# Shaping a minibinder against TusA

TusA is a small sulfurtransferase, here from Rhodobacterales. The site in question spans two helices and nearby loops, with a largely hydrophobic centre and a charged rim.

Target sequence: MKDIVDARGLMCPLPVLKLGKVMRGVPVGTVVTLWADDPIAVIDIPHFCVEAGHRLVSQTDDGAHQIYVIERVTK

Starting binder, 81 residues in three helices: SEEEAFAITLEKMKGMSAKKLEEIVDKMPESLPFIDTLLEALDEGDDDDAEEYKKIARSLRRMLSKLWPVFKKHLEELKAQ

A model of the two together, with the target as the first chain:
């Protein structure tokens, strides 16, 4: 029942591919948390959310890695 | 749309520190060849998700290729201040 996708240590495009697979497997309305540390992810993740029709709820960085909260809002 | 995603990314760029922007600009040249290598590997395999992975990777590749010169220019402008 964990909705965390851990993509730390993965470089572009792998964090997006990992997220996308999870998002395709969850019901609409599901909120997923992604962890990433690739500098390119700050570009990749918002881009993917717009293209896939997911809502990027928040994007933060706790000093150790990036944290994205994403909601599946379309098929 | 790709245009909408591109515009959103450009606005994010304007809010970045020179340090963060430099990290991104330095990493982009590594990302593009890796995407190409991954696309080739996906063509050789029969993974059920391969077509979706290729679609996503190609979209990211197009976006990064367009952004690279824009991010480089912005970084140079910040350093000239």
């Amino acid at each position: 029942m964990k909705d965390i996708v851990d993509a730390r240590g993965l470089m572009c495009p792998l964090p997006v591919l990992k997220l996308g697979k999870v998002m395709r497997g969850v019901p609409v309305g599901t909120v997923v948390t992604l962890w990433a540390d690739d500098p390119i992810a700050v570009i990749d993740i918002p881009h993917f959310c717009v293209e896939a029709g997911h809502r990027l709820v928040s994007q933060t960085d706790d000093g150790a890695h990036q944290i994205y909260v994403i909601e599946r809002v379309t098929k | 749309s790709e245009e909408e995603a591109f515009a959103i990314t450009l606005e994010k760029m304007k809010g970045m520190s020179a340090k963060k922007l430099e990290e991104i600009v330095d990493k982009m040249p590594e990302s593009l060849p890796f995407i190409d290598t991954l696309l080739e590997a996906l063509d050789e395999g029969d993974d059920d998700d391969a077509e979706e992975y290729k679609k996503i990777a190609r979209s990211l590749r197009r976006m990064l290729s367009k952004l690279w010169p824009v991010f480089k220019k912005h970084l140079e402008e910040l350093k000239a201040q």

All structures and outcomes here are computed predictions that no experiment has verified. Each mutant is made from the template, the best design so far, and every substitution is in the binder.

## 1. Lys12 to Leu

Is the Lys12 to Leu mutant predicted to bind more strongly? No, it appears comparable, so the template stays. On helix 1, leucine still touches the target's Pro46 but cannot hydrogen-bond to its Gln59, suggesting that bond is dispensable.

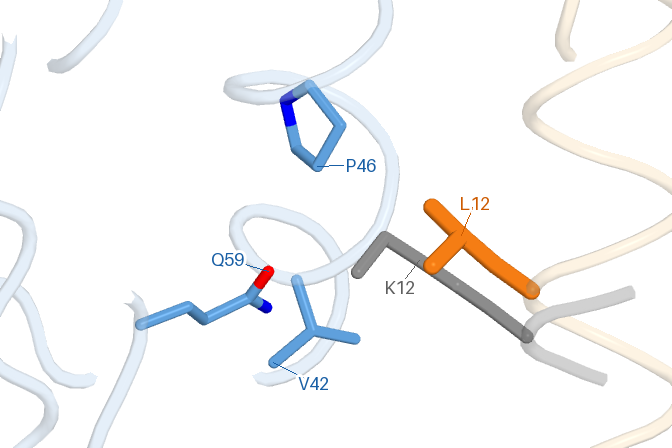
Lys12 to Leu, with the old side chain gray, the new one orange, and target Val42, Pro46 and Gln59 blue. These views use one predicted model apiece and draw its polar contacts as dashes; only those that persist from model to model count as bonds in the text.

## 2. Glu52 to Asp

Is Glu52 to Asp favourable for binding? It is predicted to be neutral and is not adopted. The shorter acid on helix 3 adds a salt bridge to the target's Arg24, but such pairs often gain little when competing with water.

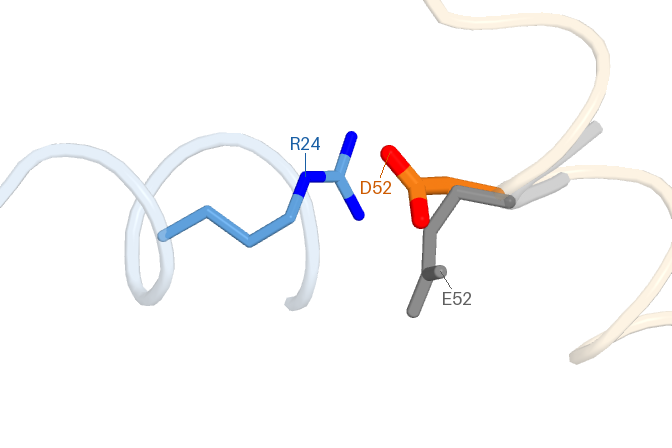
Glu52 to Asp beside target Arg24.

## 3. Positions 31, 57, 60 and 63

What do Ser31 to Leu, Ala57 to Trp, Leu60 to Gln and Met63 to Tyr do together? Predicted binding falls sharply, and all are discarded.

Leu60, on helix 3, nestles among the target's Pro13, Val16, Asp44 and His47. Glutamine hydrogen-bonds to that aspartate's backbone but loses the proline. The other three enlarge their side chains and keep or extend their contacts, while helix 1 loses some of its hold. Burying a polar group or crowding the interface could be responsible.

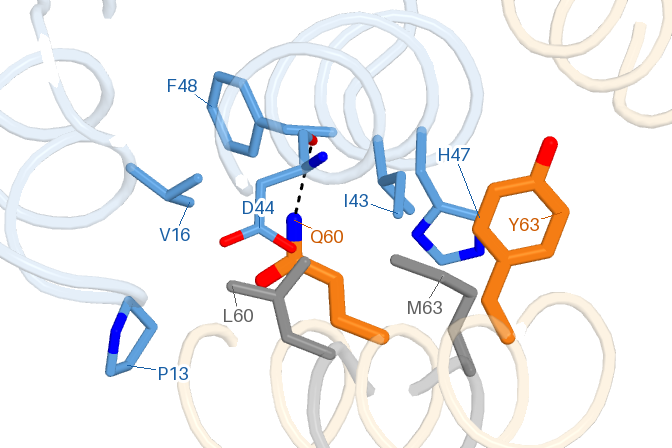
Leu60 to Gln and Met63 to Tyr among target Pro13, Val16, Ile43, Asp44 and His47.

## 4. Phe34 to Val

True or false: Phe34 to Val weakens predicted binding? False; it does about as well, and the template stands. The ring on helix 2 covers the target's Met11 through Leu14, a stretch valine only grazes. The contacts do not explain why this costs so little.

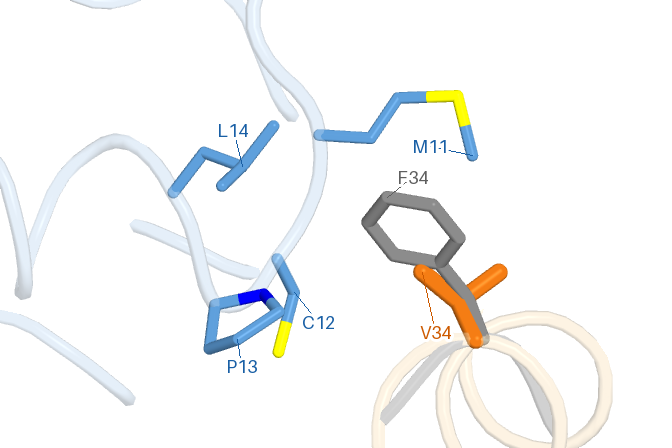
Phe34 to Val beside target Met11, Cys12, Pro13 and Leu14.

## 5. Positions 8, 15, 38 and 66

Keep or cut Ile8 to Gln, Gly15 to Lys, Leu38 to Thr and Lys66 to Arg? Keep; predicted binding improves, making this the template.

Only position 38, on helix 2, has a firm contact, meeting the target's Pro13 before and after. Threonine may fit better there, or replacing flexible Gly15 may steady helix 1, but no substitution can take the credit alone.

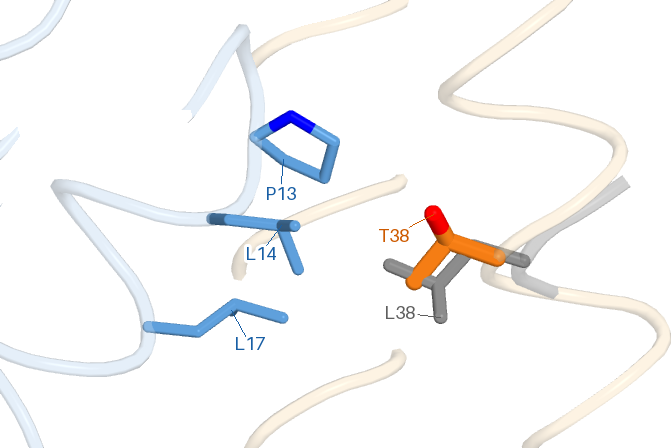
Leu38 to Thr near target Pro13, Leu14 and Leu17.

## 6. Glu2 to Lys

Does Glu2 to Lys push predicted affinity up or down? Neither, it seems, so Glu2 stays. Its backbone hydrogen bond to the target's Glu51 gives way to simple contact. The chain's tip may be too mobile for a complementary charge to matter.

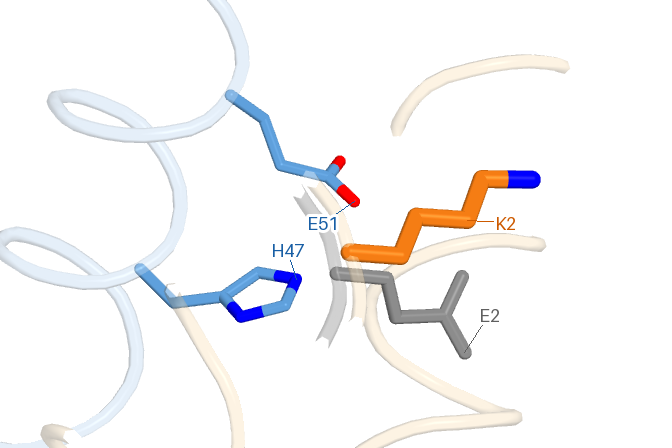
Glu2 to Lys near target His47 and Glu51.

## 7. Ala57 to Leu

Is Ala57 to Leu expected to strengthen binding? No, it looks comparable and is set aside. Both side chains meet the target's Pro13, but the binder's neighbouring Ile56 loses target Val16 and Leu17. Extra bulk seems merely to redistribute contacts.

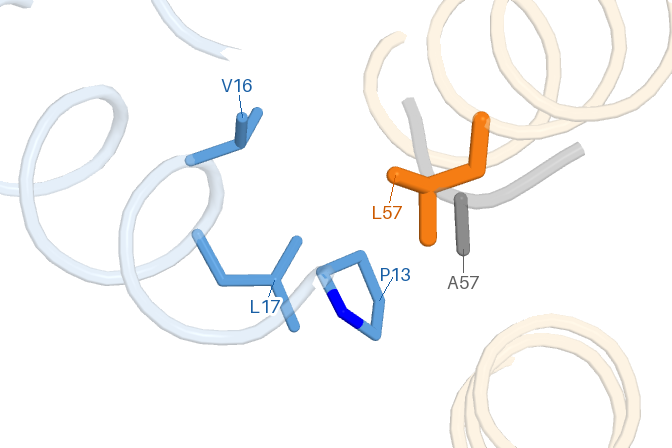
Ala57 to Leu near target Pro13, Val16 and Leu17.

## 8. Glu52 to Asp on the current template

Is Glu52 to Asp favourable in this background? The prediction is neutral, and glutamate remains. The salt bridge to the target's Arg24 forms again, so either acid appears to serve.

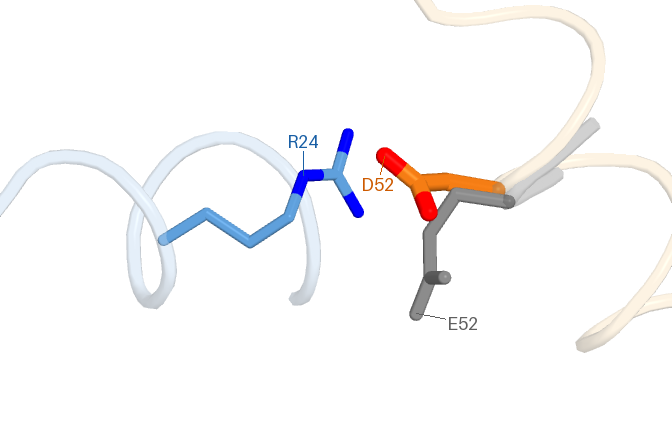
Glu52 to Asp with target Arg24.

## 9. Pro33 to Ala

How does Pro33 to Ala affect binding strength? It is predicted to increase, and this mutant becomes the template.

Neither residue has a lasting contact with TusA. Proline, however, lacks the backbone hydrogen a helix needs, so alanine plausibly makes helix 2 more regular. Nearby contacts do shift: binder Glu30 reaches target Met11, while binder Phe34 leaves target Cys12.

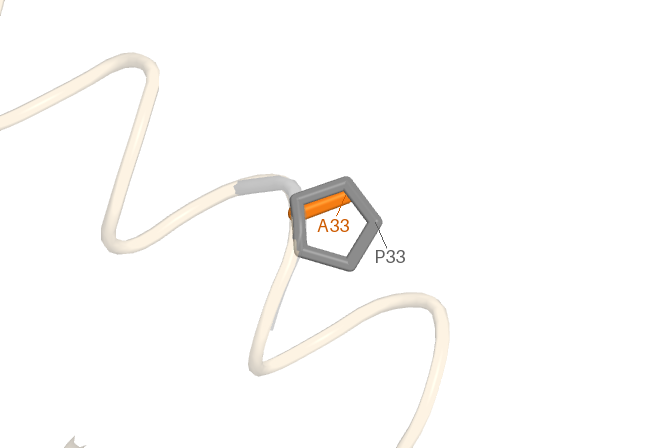
Pro33 to Ala, with no target residue near enough to draw.

## 10. Positions 20, 30, 53 and 63

True or false: Lys20 to Met, Glu30 to Ser, Tyr53 to Leu and Met63 to Arg together weaken predicted binding? True, so they are dropped.

Met63 lies against the target's Ile43 and His47. Arginine keeps only the histidine, which the binder's Ser59 and Leu60 both lose. Ser30 also scarcely reaches target Met11. A charge beside the hydrophobic centre is a plausible cause, though it is not tested alone.

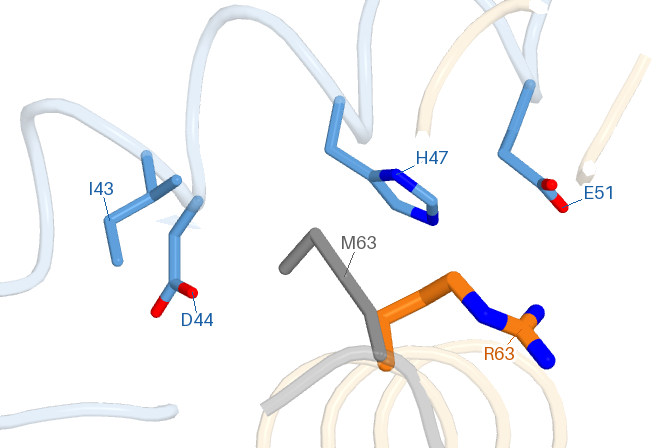
Met63 to Arg near target Ile43, Asp44, His47 and Glu51.

## 11. Glu4 to Ala

What is the call on Glu4 to Ala: keep, cut or indifferent? Indifferent; computed binding is flat and the template is unchanged. This helix 1 position has no stable contact with TusA either way.

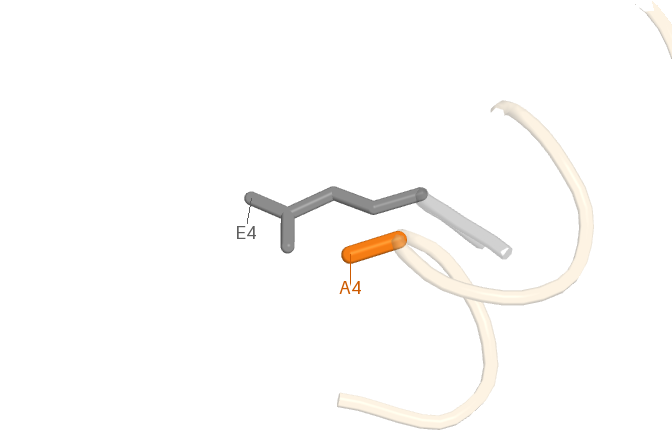
Glu4 to Ala, with no target residue within drawing range.

## 12. Positions 5, 27, 30 and 67

Do Ala5 to Ile, Lys27 to Thr, Glu30 to Asp and Leu67 to Pro move modelled affinity up or down? Down, and none is kept.

Positions 5 and 30 retain their partners. Thr27 gives up the salt bridge to target Asp38, and Pro67 loses target Ile43. Proline may also distort helix 3, making it the leading suspect.

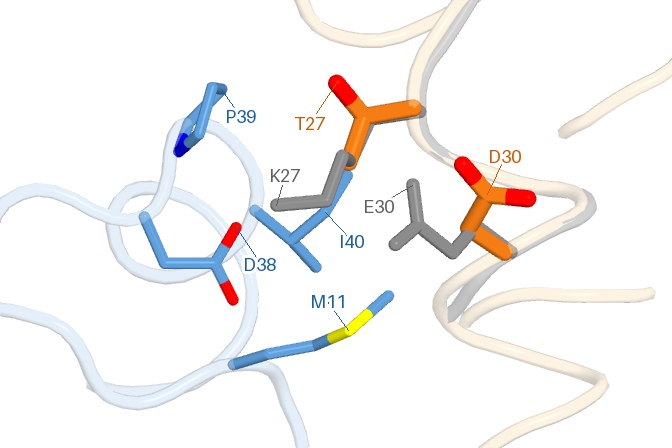
Lys27 to Thr and Glu30 to Asp near target Met11, Asp38, Pro39 and Ile40.

## 13. Positions 8, 15, 33 and 38

Are Gln8 to Ile, Lys15 to Gly, Ala33 to Pro and Thr38 to Leu predicted to tighten binding? No, it appears weaker, so the template holds.

All four restore starting residues. Binder Glu30 loses target Met11 and binder Phe34 regains target Cys12, reversing shifts seen in mutant 9. This fits a cost for Pro33, though the others may contribute.

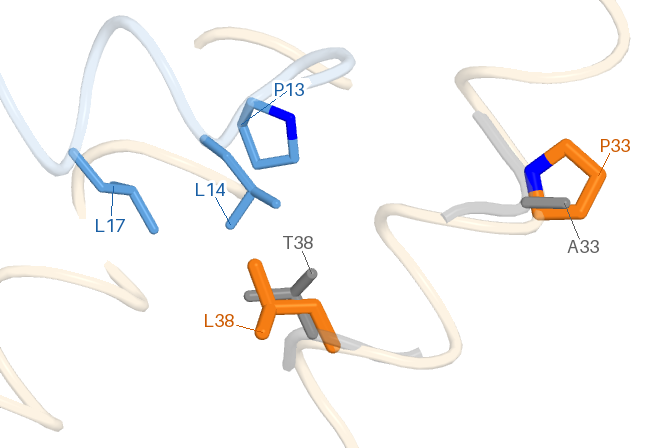
Thr38 to Leu and Ala33 to Pro, with target Pro13, Leu14 and Leu17.

## 14. Positions 12, 27, 30 and 53

Is combining Lys12 to Leu, Lys27 to Ala, Glu30 to Gly and Tyr53 to Asn favourable? It is computed as neutral and is not carried forward.

The salt bridge to target Asp38 disappears and contact with target Met11 fades. Neither seems essential, although new helix 1 contacts with the target's Pro46 and His47 may compensate.

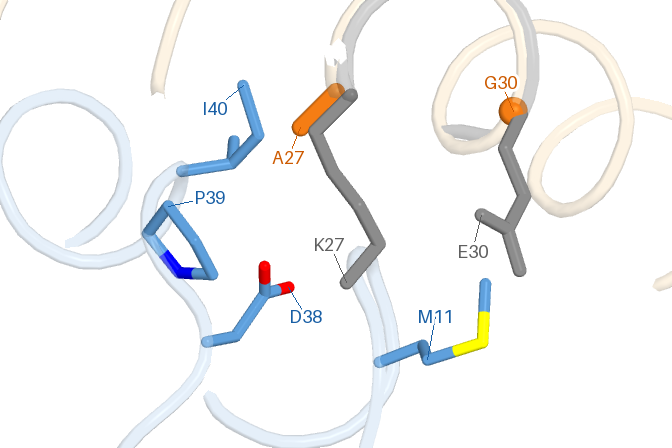
Lys27 to Ala and Glu30 to Gly near target Met11, Asp38, Pro39 and Ile40.

## 15. Tyr53 to Asn

What does Tyr53 to Asn do alone? Predicted binding is essentially unaffected, and tyrosine stays. Asparagine still reaches the target's Leu17 from helix 3, so an aromatic ring appears unnecessary.

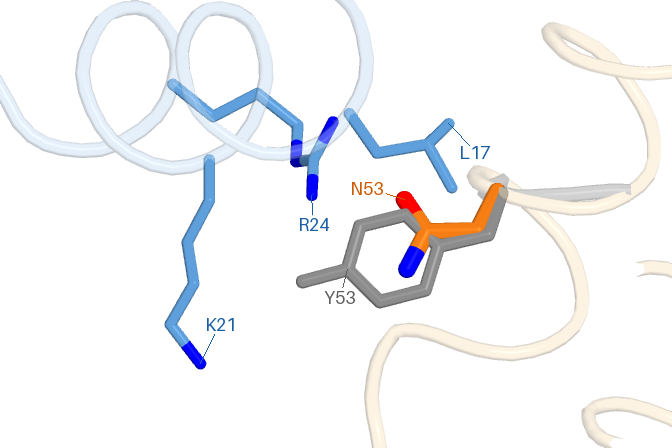
Tyr53 to Asn near target Leu17, Lys21 and Arg24.

## 16. Positions 38, 45, 53 and 63

True or false: Thr38 to Leu, Gly45 to Asp, Tyr53 to Phe and Met63 to Thr lower expected affinity? True, and they are rejected.

Positions 38 and 53 keep their partners, and loop position 45 has none. Thr63 hydrogen-bonds to target His47 but no longer reaches target Ile43. That lost packing may matter, as may restoring Leu38 or losing the salt bridge between binder Asp49 and target Lys21.

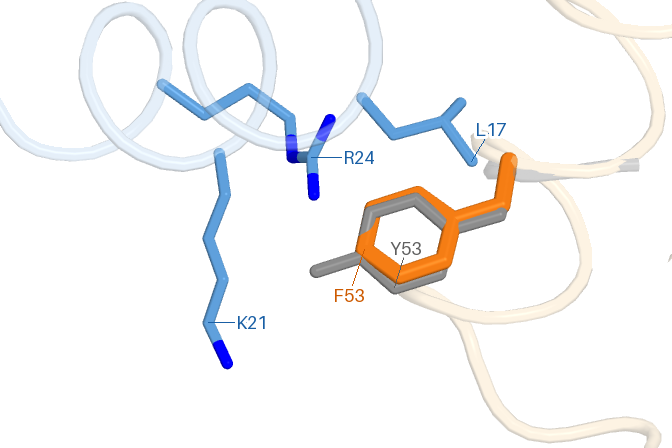
Tyr53 to Phe near target Leu17, Lys21 and Arg24.

## What TusA wants from a binder

The best design is mutant 9, carrying Ile8 to Gln, Gly15 to Lys, Pro33 to Ala, Leu38 to Thr and Lys66 to Arg. It is predicted to bind better than the start, with a confidently modelled interface.

Final sequence: SEEEAFAQTLEKMKKMSAKKLEEIVDKMPESLAFIDTTLEALDEGDDDDAEEYKKIARSLRRMLSRLWPVFKKHLEELKAQ

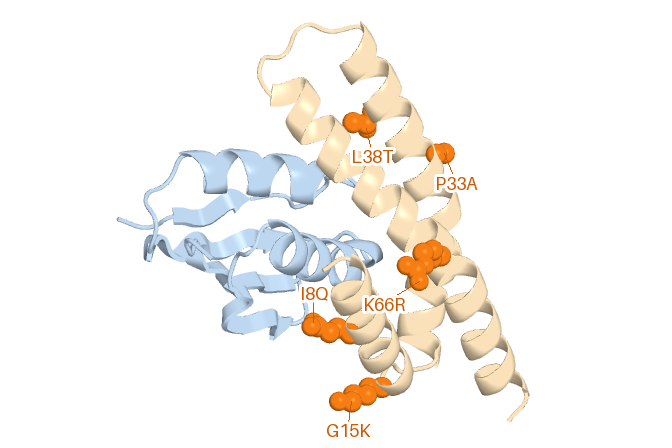
The final complex, with TusA pale blue, the binder pale orange and substituted side chains as orange spheres.

The predictions favour a hydrophobic face on helix 3. The binder's Ile56 and Leu60 cover the patch around target Val16, while its Met63, Leu64, Leu67 and Phe71 gather around target Ile43. Leucine at 60 and methionine at 63 are the safest choices: every mutant replacing either fares worse, though always with other substitutions present.

On helix 2, binder Ile35 and Thr38 meet target Pro13, and alanine is favoured over proline at 33, the only gain traced to a single substitution. Smaller side chains are tolerated at binder positions 34 and 53, and adjusting charge pairs at the rim achieves little. Overall, the predictions favour keeping proline out of the contacting helices, and keeping polar or oversized replacements away from the hydrophobic centre.